# Changing a nanobody against a HEPN domain-containing protein

The target is a HEPN domain-containing protein.

Target sequence: MKIDELSLSYLKKAQVRFKALSFYKDNEAYSDVVREAQELVELLLKAVLRAIGVEVPKVHDVSRTLEKHRPLLPLALAESLDDIKKISKRLRKERELSFYGAEDFIPTEEYSLEDAELAINDAEFVLKAVQTVFKRH

Starting nanobody, numbered sequentially along its chain: QLQLVESGGGLVQAGGSMRLSCAASGSISNAVMGWHRQAPGKQRELVAAILRTTTLYDDSVKGRFTISRDNTKNTVYLQMNSLKVEDTAVYYCARPLRGSIFDADYWGQGTQVTVSS

Folding the sequences together gives this model.
């Protein structure tokens, strides 16, 4: 991987957003936890794409682009990629539902503490996987 | 419209202290409030956020800066201790956009903090 200022910027932004998840959870803002978890996972995947020299896609699930370039990934990250893809898809679906769920006009879907804790665990898994490969470079 | 007015900025020596104030024109009692900063040539970044008594700090300022609020005065504070040259920036008070402490609906005009070595 070729780690540069932009790839490190994506990673730093994701780390800051991860710390904010407990801030939202402690205030029972569970929909915000899920939304921010999706955002930080997307930033983590962009950091990886940047580091392997792949153009970041504008409109689609970043995890699909990572799959297309699996041979360029560090082995540790490639081994986690299937789990990362499942996490990314789940978090994107939850964010879309918070915008459009049940044809609501406002994203007011009721999220539980359990939903927030799952999103935090998902985000932590991806964060640790990416941090591990960035740390070794 | 909610208005935010920062004050307390200026020139300070490295190692020194400074307290910023943000006066709001309306109630902030149940609002998330934040401080951001923009150094020359850099993008604006979150420094600290507060909701009720829960706080969040950027790692670069944790242990040196303290965010607090006085709801009876509709005022948010940023106490800055052990200041470093790299803390030089325009500091903005912000009321975050729903769901994101990294963006805001309402920004103050900013107050310059300059830390000299």
């Amino acid at each position: 991987m070729k780690i540069d200022e932009l790839s490190l910027s994506y990673l730093k932004k994701a780390q800051v957003r991860f710390k904010a998840l407990s801030f939202y959870k402690d205030n029972e803002a569970y929909s915000d936890v899920v939304r921010e978890a999706q955002e930080l996972v997307e930033l983590l995947l962009k950091a990886v794409l940047r580091a392997i020299g792949v153009e970041v896609p504008k409109v689609h699930d970043v995890s699909r682009t990572l799959e297309k370039h699996r041979p360029l990934l560090p082995l540790a990250l490639a081994e986690s990629l299937d789990d990362i893809k499942k996490i990314s898809k789940r978090l994107r679906k939850e964010r879309e539902l918070s915008f459009y769920g049940a044809e609501d006009f406002i994203p007011t879907e009721e999220y539980s503490l359990e939903d927030a804790e799952l999103a935090i665990n998902d985000a932590e898994f991806v964060l640790k996987a990416v941090q591990t490969v960035f740390k070794r470079h | 419209q909610l208005q935010l007015v920062e004050s307390g900025g200026g020139l300070v020596q490295a190692g020194g202290s400074m307290r910023l104030s943000c006066a709001a024109s309306g109630s902030i009692s149940n609002a998330v409030m934040g401080w951001h900063r923009q150094a020359p040539g850099k993008q604006r970044e979150l420094v600290a956020a507060i909701l009720r008594t829960t706080t969040l700090y950027d790692d670069s300022v944790k242990g040196r800066f303290t965010i607090s609020r006085d709801n009876t005065k509709n005022t948010v504070y940023l106490q800055m201790n052990s200041l470093k040259v790299e803390d030089t920036a325009v500091y903005y008070c912000a009321r975050p956009l729903r769901g994101s402490i990294f963006d805001a609906d309402y920004w103050g005009q900013g107050t310059q903090v300059t830390v000299s070595s």

Every structure and outcome here is predicted, and none comes from a measurement.

## CDR2 and CDR3 along the target's Lys19–Tyr24 stretch

Does Thr54→Trp, at a CDR2 residue that rests against the target's Phe23, weaken predicted binding? Yes, it does, so the starting nanobody remains the working design. The candidate cannot be placed reliably on the target, though the large indole ring may simply need more room than this spot offers.

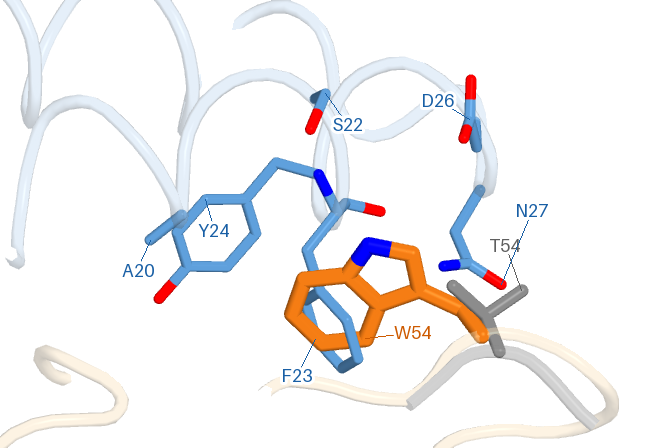
Thr54→Trp overlaid on the working design's pose, with the old side chain gray, the new one orange and target residues, including Phe23 and Asn27, blue. Here and below, any dashes link polar atoms that lie close in one sampled model; a bond that most other predictions lack is treated as absent in the text.

Asp58 in CDR2 only grazes the target's Lys19. Does Asp58→Arg cost us any predicted binding? Yes, some is lost, and the change is dropped. The new contacts are uncertain, but swapping a negative charge for a positive one near a lysine could introduce repulsion.

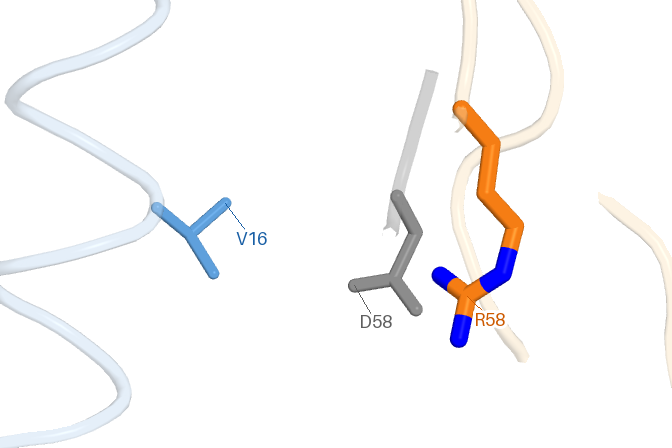
Asp58→Arg, shown with the target's Val16.

The binder's Thr54 touches target Phe23, while Phe102 in CDR3 lies against target Val16, Arg17, Ala20 and Glu36. Do Thr54→Gln and Phe102→Tyr make a better binder than the working design? No, they are predicted to make a poorer one. With no dependable pose, we cannot tell whether the longer glutamine, the added hydroxyl or both are responsible.

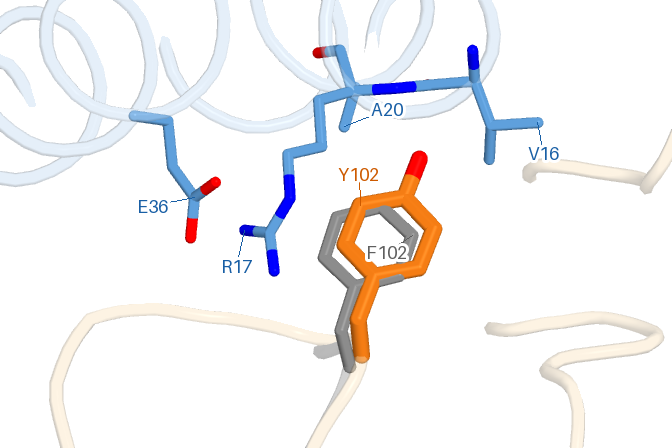
Phe102→Tyr overlaid on the earlier pose, with target Val16, Arg17, Ala20 and Glu36.

Leu56 in CDR2 nestles among target Lys19, Ala20 and Phe23, and Gly99 in CDR3 brushes target Tyr24 and Arg35. Which is expected to bind more tightly, the working design or a candidate with Leu56→Glu and Gly99→His? The working design. The candidate's placement is unclear, but burying a charge on a nonpolar patch could be costly, as could adding a ring where there was no side chain.

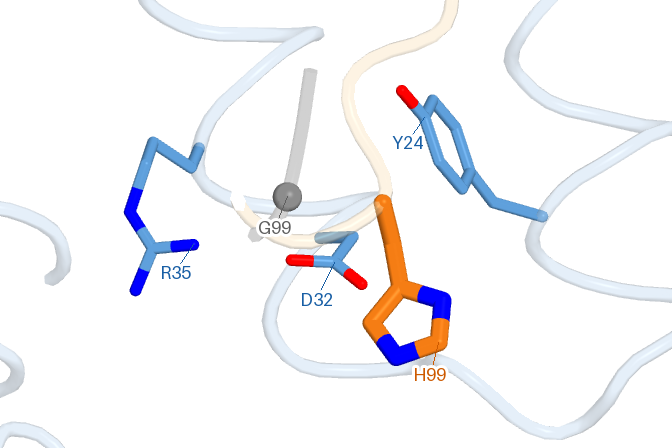
Gly99→His overlaid on the earlier pose, with target Tyr24, Asp32 and Arg35.

Is Ile50→Pro with Leu56→Tyr worth pursuing? The binder's Ile50 has only a glancing contact with target Phe23, while Leu56 covers that ring along with Lys19 and Ala20. The answer is no: predicted binding is worse. No trustworthy pose emerges, though proline might distort the CDR2 backbone and tyrosine might crowd the leucine's site.

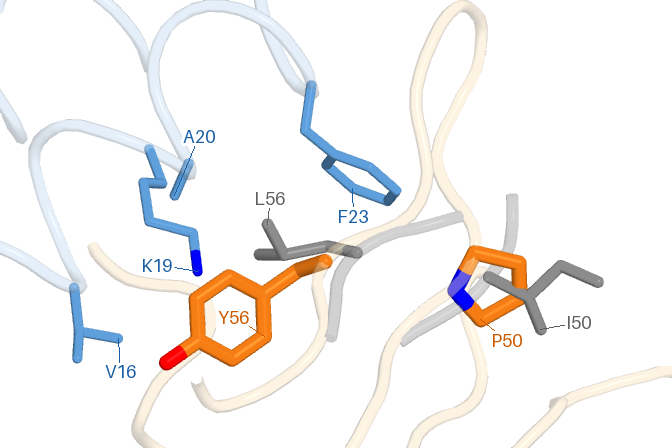
Leu56→Tyr and Ile50→Pro overlaid on the earlier pose, with target Lys19, Ala20 and Phe23.

Ile101 in CDR3 leans on target Tyr24 and makes a backbone hydrogen bond to it. Does Ile101→Gln weaken modelled binding? Yes, it does. Although the new arrangement is unresolved, this single change suggests that the position prefers a hydrophobic side chain to a polar amide.

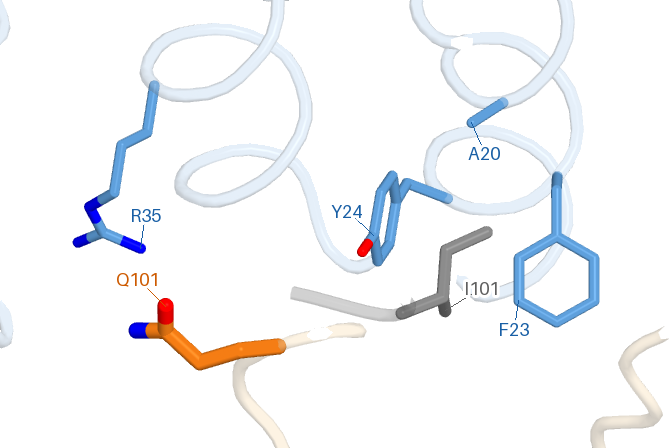
Ile101→Gln overlaid on the earlier pose, with target Ala20, Phe23, Tyr24 and Arg35.

Do Thr54→Tyr and Ile101→Trp, which replace residues touching target Phe23 and Tyr24 respectively, cost us anything? Yes, predicted binding falls, and we keep the starting nanobody. The candidate has no reliable placement. Aromatic rings can pair well, but only given room, which either site may lack.

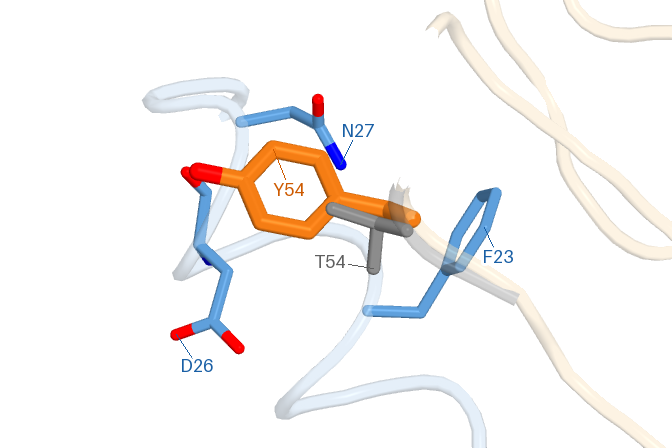
Thr54→Tyr overlaid on the earlier pose, with target Phe23, Asp26 and Asn27.

## Around the target's Arg17, Phe23 and Asn27

The binder's Phe102 sits against target Val16, Arg17, Ala20 and Glu36. Does Phe102→Asp give a better binder? Yes, it is predicted to, and this candidate becomes the working design. Asp102 forms a salt bridge with target Arg17. Elsewhere, binder Arg98 gains a salt bridge with target Asp32, and the backbone hydrogen bond of binder Ile101 moves from target Tyr24 to Glu36. The gain may reflect both charge pairing and a resettled CDR3.

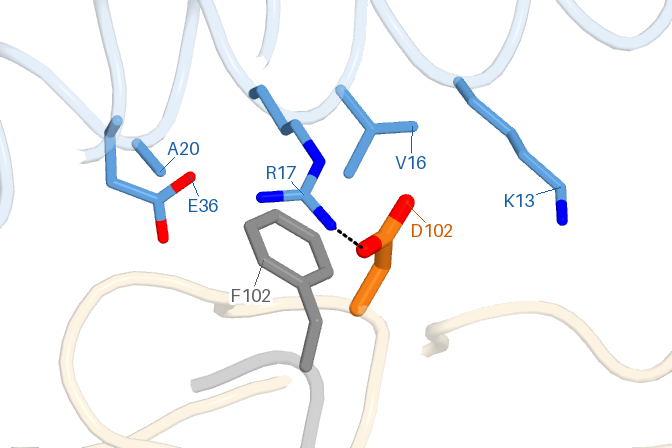
Phe102→Asp, shown with target Lys13, Val16, Arg17, Ala20 and Glu36.

Arg52 in CDR2 hydrogen-bonds to target Asn27. Which is modelled to bind more tightly, the Arg52→Lys candidate or the working design? Neither: they look equivalent, so the working design stands. The shorter lysine only just reaches Asn27, which suggests that the hydrogen bond contributes little.

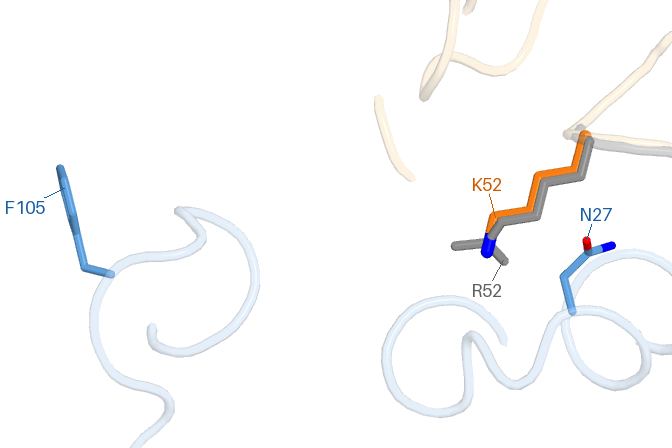
Arg52→Lys, shown with target Asn27 and Phe105.

Asn30 in CDR1 skims target Asp104, and Ala49 in CDR2 sits against target Phe23. Is Asn30→Val with Ala49→Tyr worth pursuing? No, it is predicted to bind far worse. Forcing a tyrosine into a methyl group's space is a plausible cause, but the pose is uncertain and neither change is tested alone.

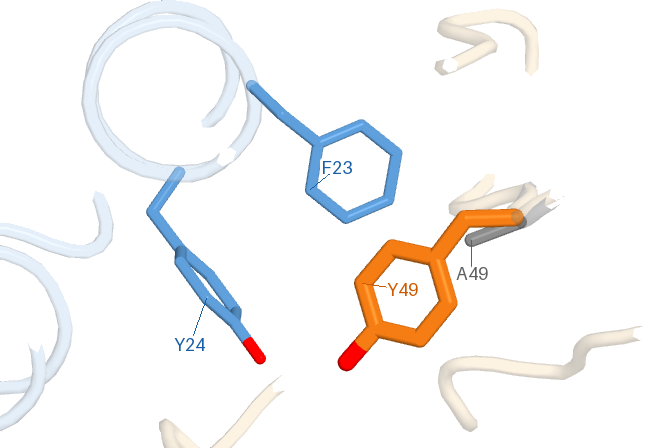
Ala49→Tyr overlaid on the earlier pose, with target Phe23 and Tyr24.

Binder Arg52 hydrogen-bonds to target Asn27, and binder Asp102 pairs with target Arg17. Is a candidate with Arg52→Lys and Asp102→Leu a better binder than the working design? Yes, by prediction it is, and both changes carry forward. Lys52 again only brushes Asn27. Leu102 lies against target Lys13, Val16 and Arg17, while its neighbor Asp103 takes over the salt bridge to Arg17. Since Arg52→Lys alone looks neutral, the leucine probably brings the gain, adding nonpolar contact while the loop keeps a charge pair.

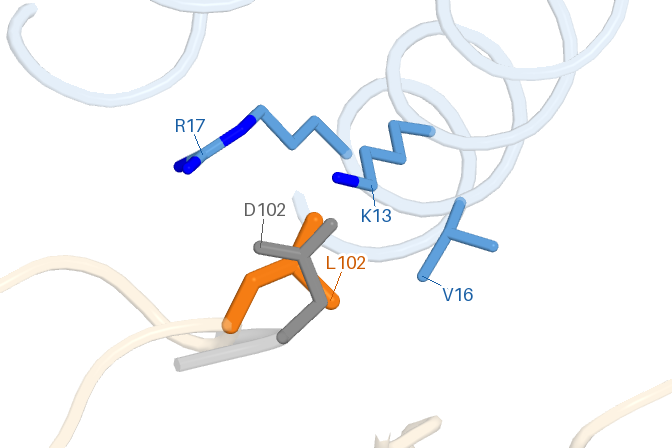
Asp102→Leu, shown with target Lys13, Val16 and Arg17.

Binder Leu56 contacts target Lys19, Ala20 and Phe23, and binder Leu102 contacts target Lys13, Val16 and Arg17. Do Leu56→Phe and Leu102→Gly cost us anything? Yes, the predicted loss is large, and both are discarded. The new contacts cannot be trusted, but glycine removes a whole side chain from one patch, and a rigid ring may fit the other poorly.

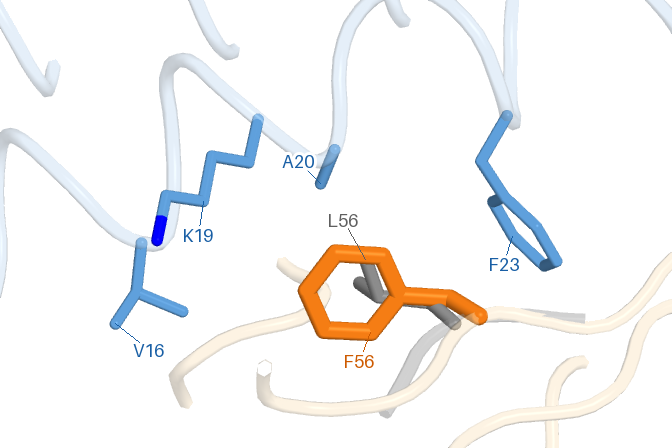
Leu56→Phe, shown with target Val16, Lys19, Ala20 and Phe23.

The binder's Thr54 now hydrogen-bonds to target Asn27 as well as touching Phe23, and its Leu102 still covers target Lys13, Val16 and Arg17. Do Thr54→Arg and Leu102→Ser improve on the working design? No, the candidate is predicted to be a far poorer binder, with no settled pose. Arginine may be too long for its site, and serine may give up too much nonpolar contact.

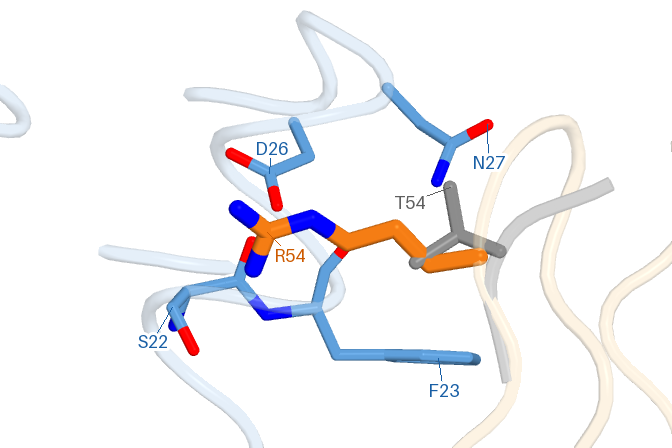
Thr54→Arg overlaid on the earlier pose, with target Ser22, Phe23, Asp26 and Asn27.

## The CDR3 backbone and the edge of the interface

Pro96 in CDR3 makes no lasting contact with the target, while Asp103 in the same loop forms the salt bridge with target Arg17. Which is expected to bind more tightly, the working design or a candidate with Pro96→Leu and Asp103→Glu? The candidate, which becomes the new working design. Glu103 only grazes Arg17, but binder Gly99 gains backbone hydrogen bonds to target Tyr24 and to the backbone of target Glu36. Removing proline's constraint may let the loop settle differently, although the credit cannot be divided between the two changes.

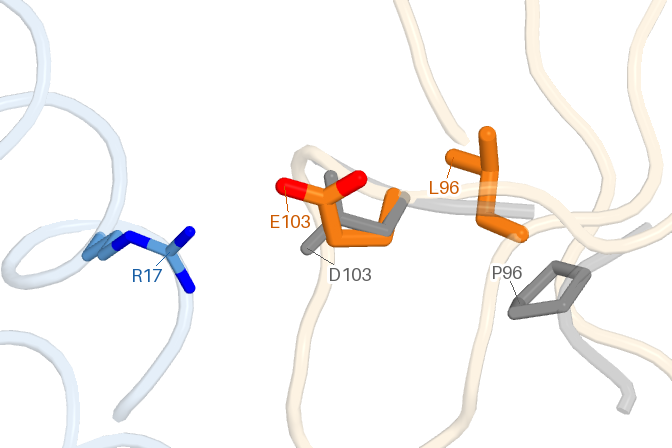
Asp103→Glu and Pro96→Leu, shown with target Arg17.

Binder Gly99 makes those bonds to target Tyr24 and Glu36, and binder Leu102 rests on target Lys13, Val16 and Arg17. Is Gly99→Ala with Leu102→Val worth pursuing? No, predicted binding is far worse. Without a credible pose the cause stays open: even a methyl group could disturb the backbone's close approach, and valine may fall short of the leucine's contacts.

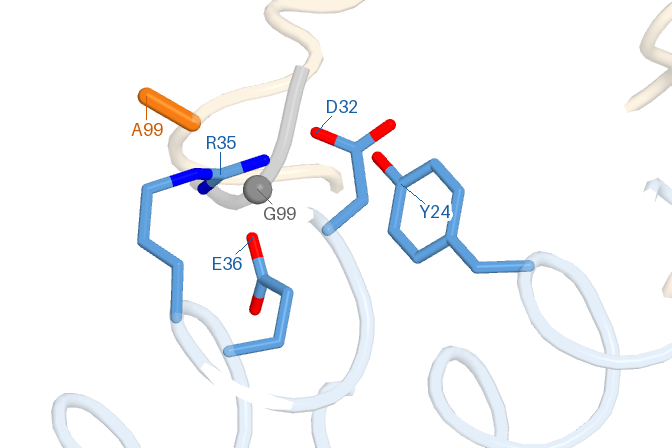
Gly99→Ala, shown with target Tyr24, Asp32, Arg35 and Glu36.

The binder's Asp58 lightly touches target Lys12 and Lys19. Does Asp58→Glu weaken predicted binding? No, it looks unaffected, and the working design stays as it is. Glu58 touches the same lysines just as lightly, so with the charge preserved, the extra length seems to matter little.

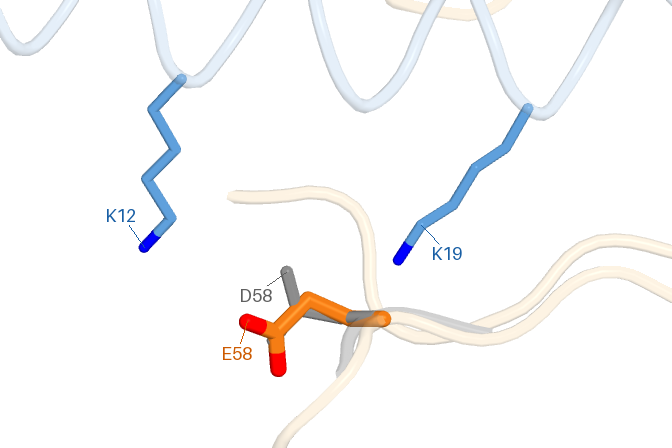
Asp58→Glu, shown with target Lys12 and Lys19.

## The whole interface

The best design overall carries Arg52→Lys, Pro96→Leu, Phe102→Leu and Asp103→Glu. It is predicted to bind far better than the starting nanobody, and its interface is modelled with moderate confidence.

Final sequence: QLQLVESGGGLVQAGGSMRLSCAASGSISNAVMGWHRQAPGKQRELVAAILKTTTLYDDSVKGRFTISRDNTKNTVYLQMNSLKVEDTAVYYCARLLRGSILEADYWGQGTQVTVSS

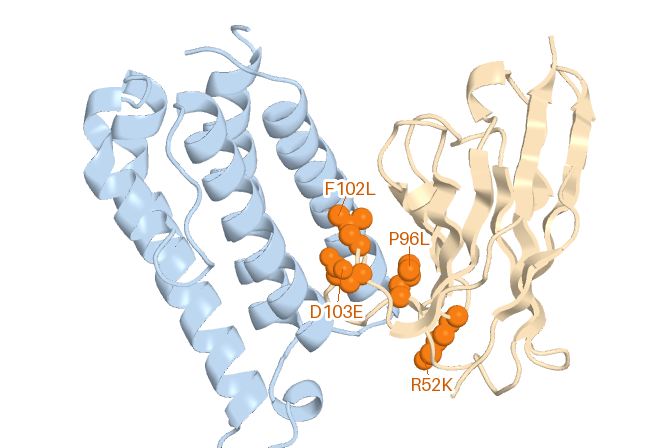
The final complex, with the target pale blue, the binder pale orange and the side chains that differ from the start as orange spheres.

The predictions favor a binder that surrounds the target's Phe23 with small or aliphatic side chains, here Val32, Ala49, Leu51, Thr54 and Leu56. Polar contacts border this patch. Thr54 hydrogen-bonds to target Asn27, binder Asp59 and the backbone of Tyr57 engage target Lys19, and framework Glu45 pairs with target Lys12. An acidic residue at binder position 58 fares better than arginine, while position 52 accepts arginine or lysine.

In CDR3, the predictions favor Arg98 paired with target Asp32 and a loop that offers the backbone of Gly99, Ser100 and Ile101 to target Glu36. Isoleucine suits position 101, against target Ala20 and Phe23. At position 102, aspartate improves on phenylalanine, and leucine with an acidic neighbor does better still.

The predictions argue against arginine at binder position 58 and glutamine at 101. Every candidate with a larger residue at 54 also fares worse. More tentatively, since these changes come only in pairs, they discourage tyrosine at 49, proline at 50, an acidic or aromatic residue at 56, replacing Gly99 and shrinking Leu102 to glycine, serine or valine.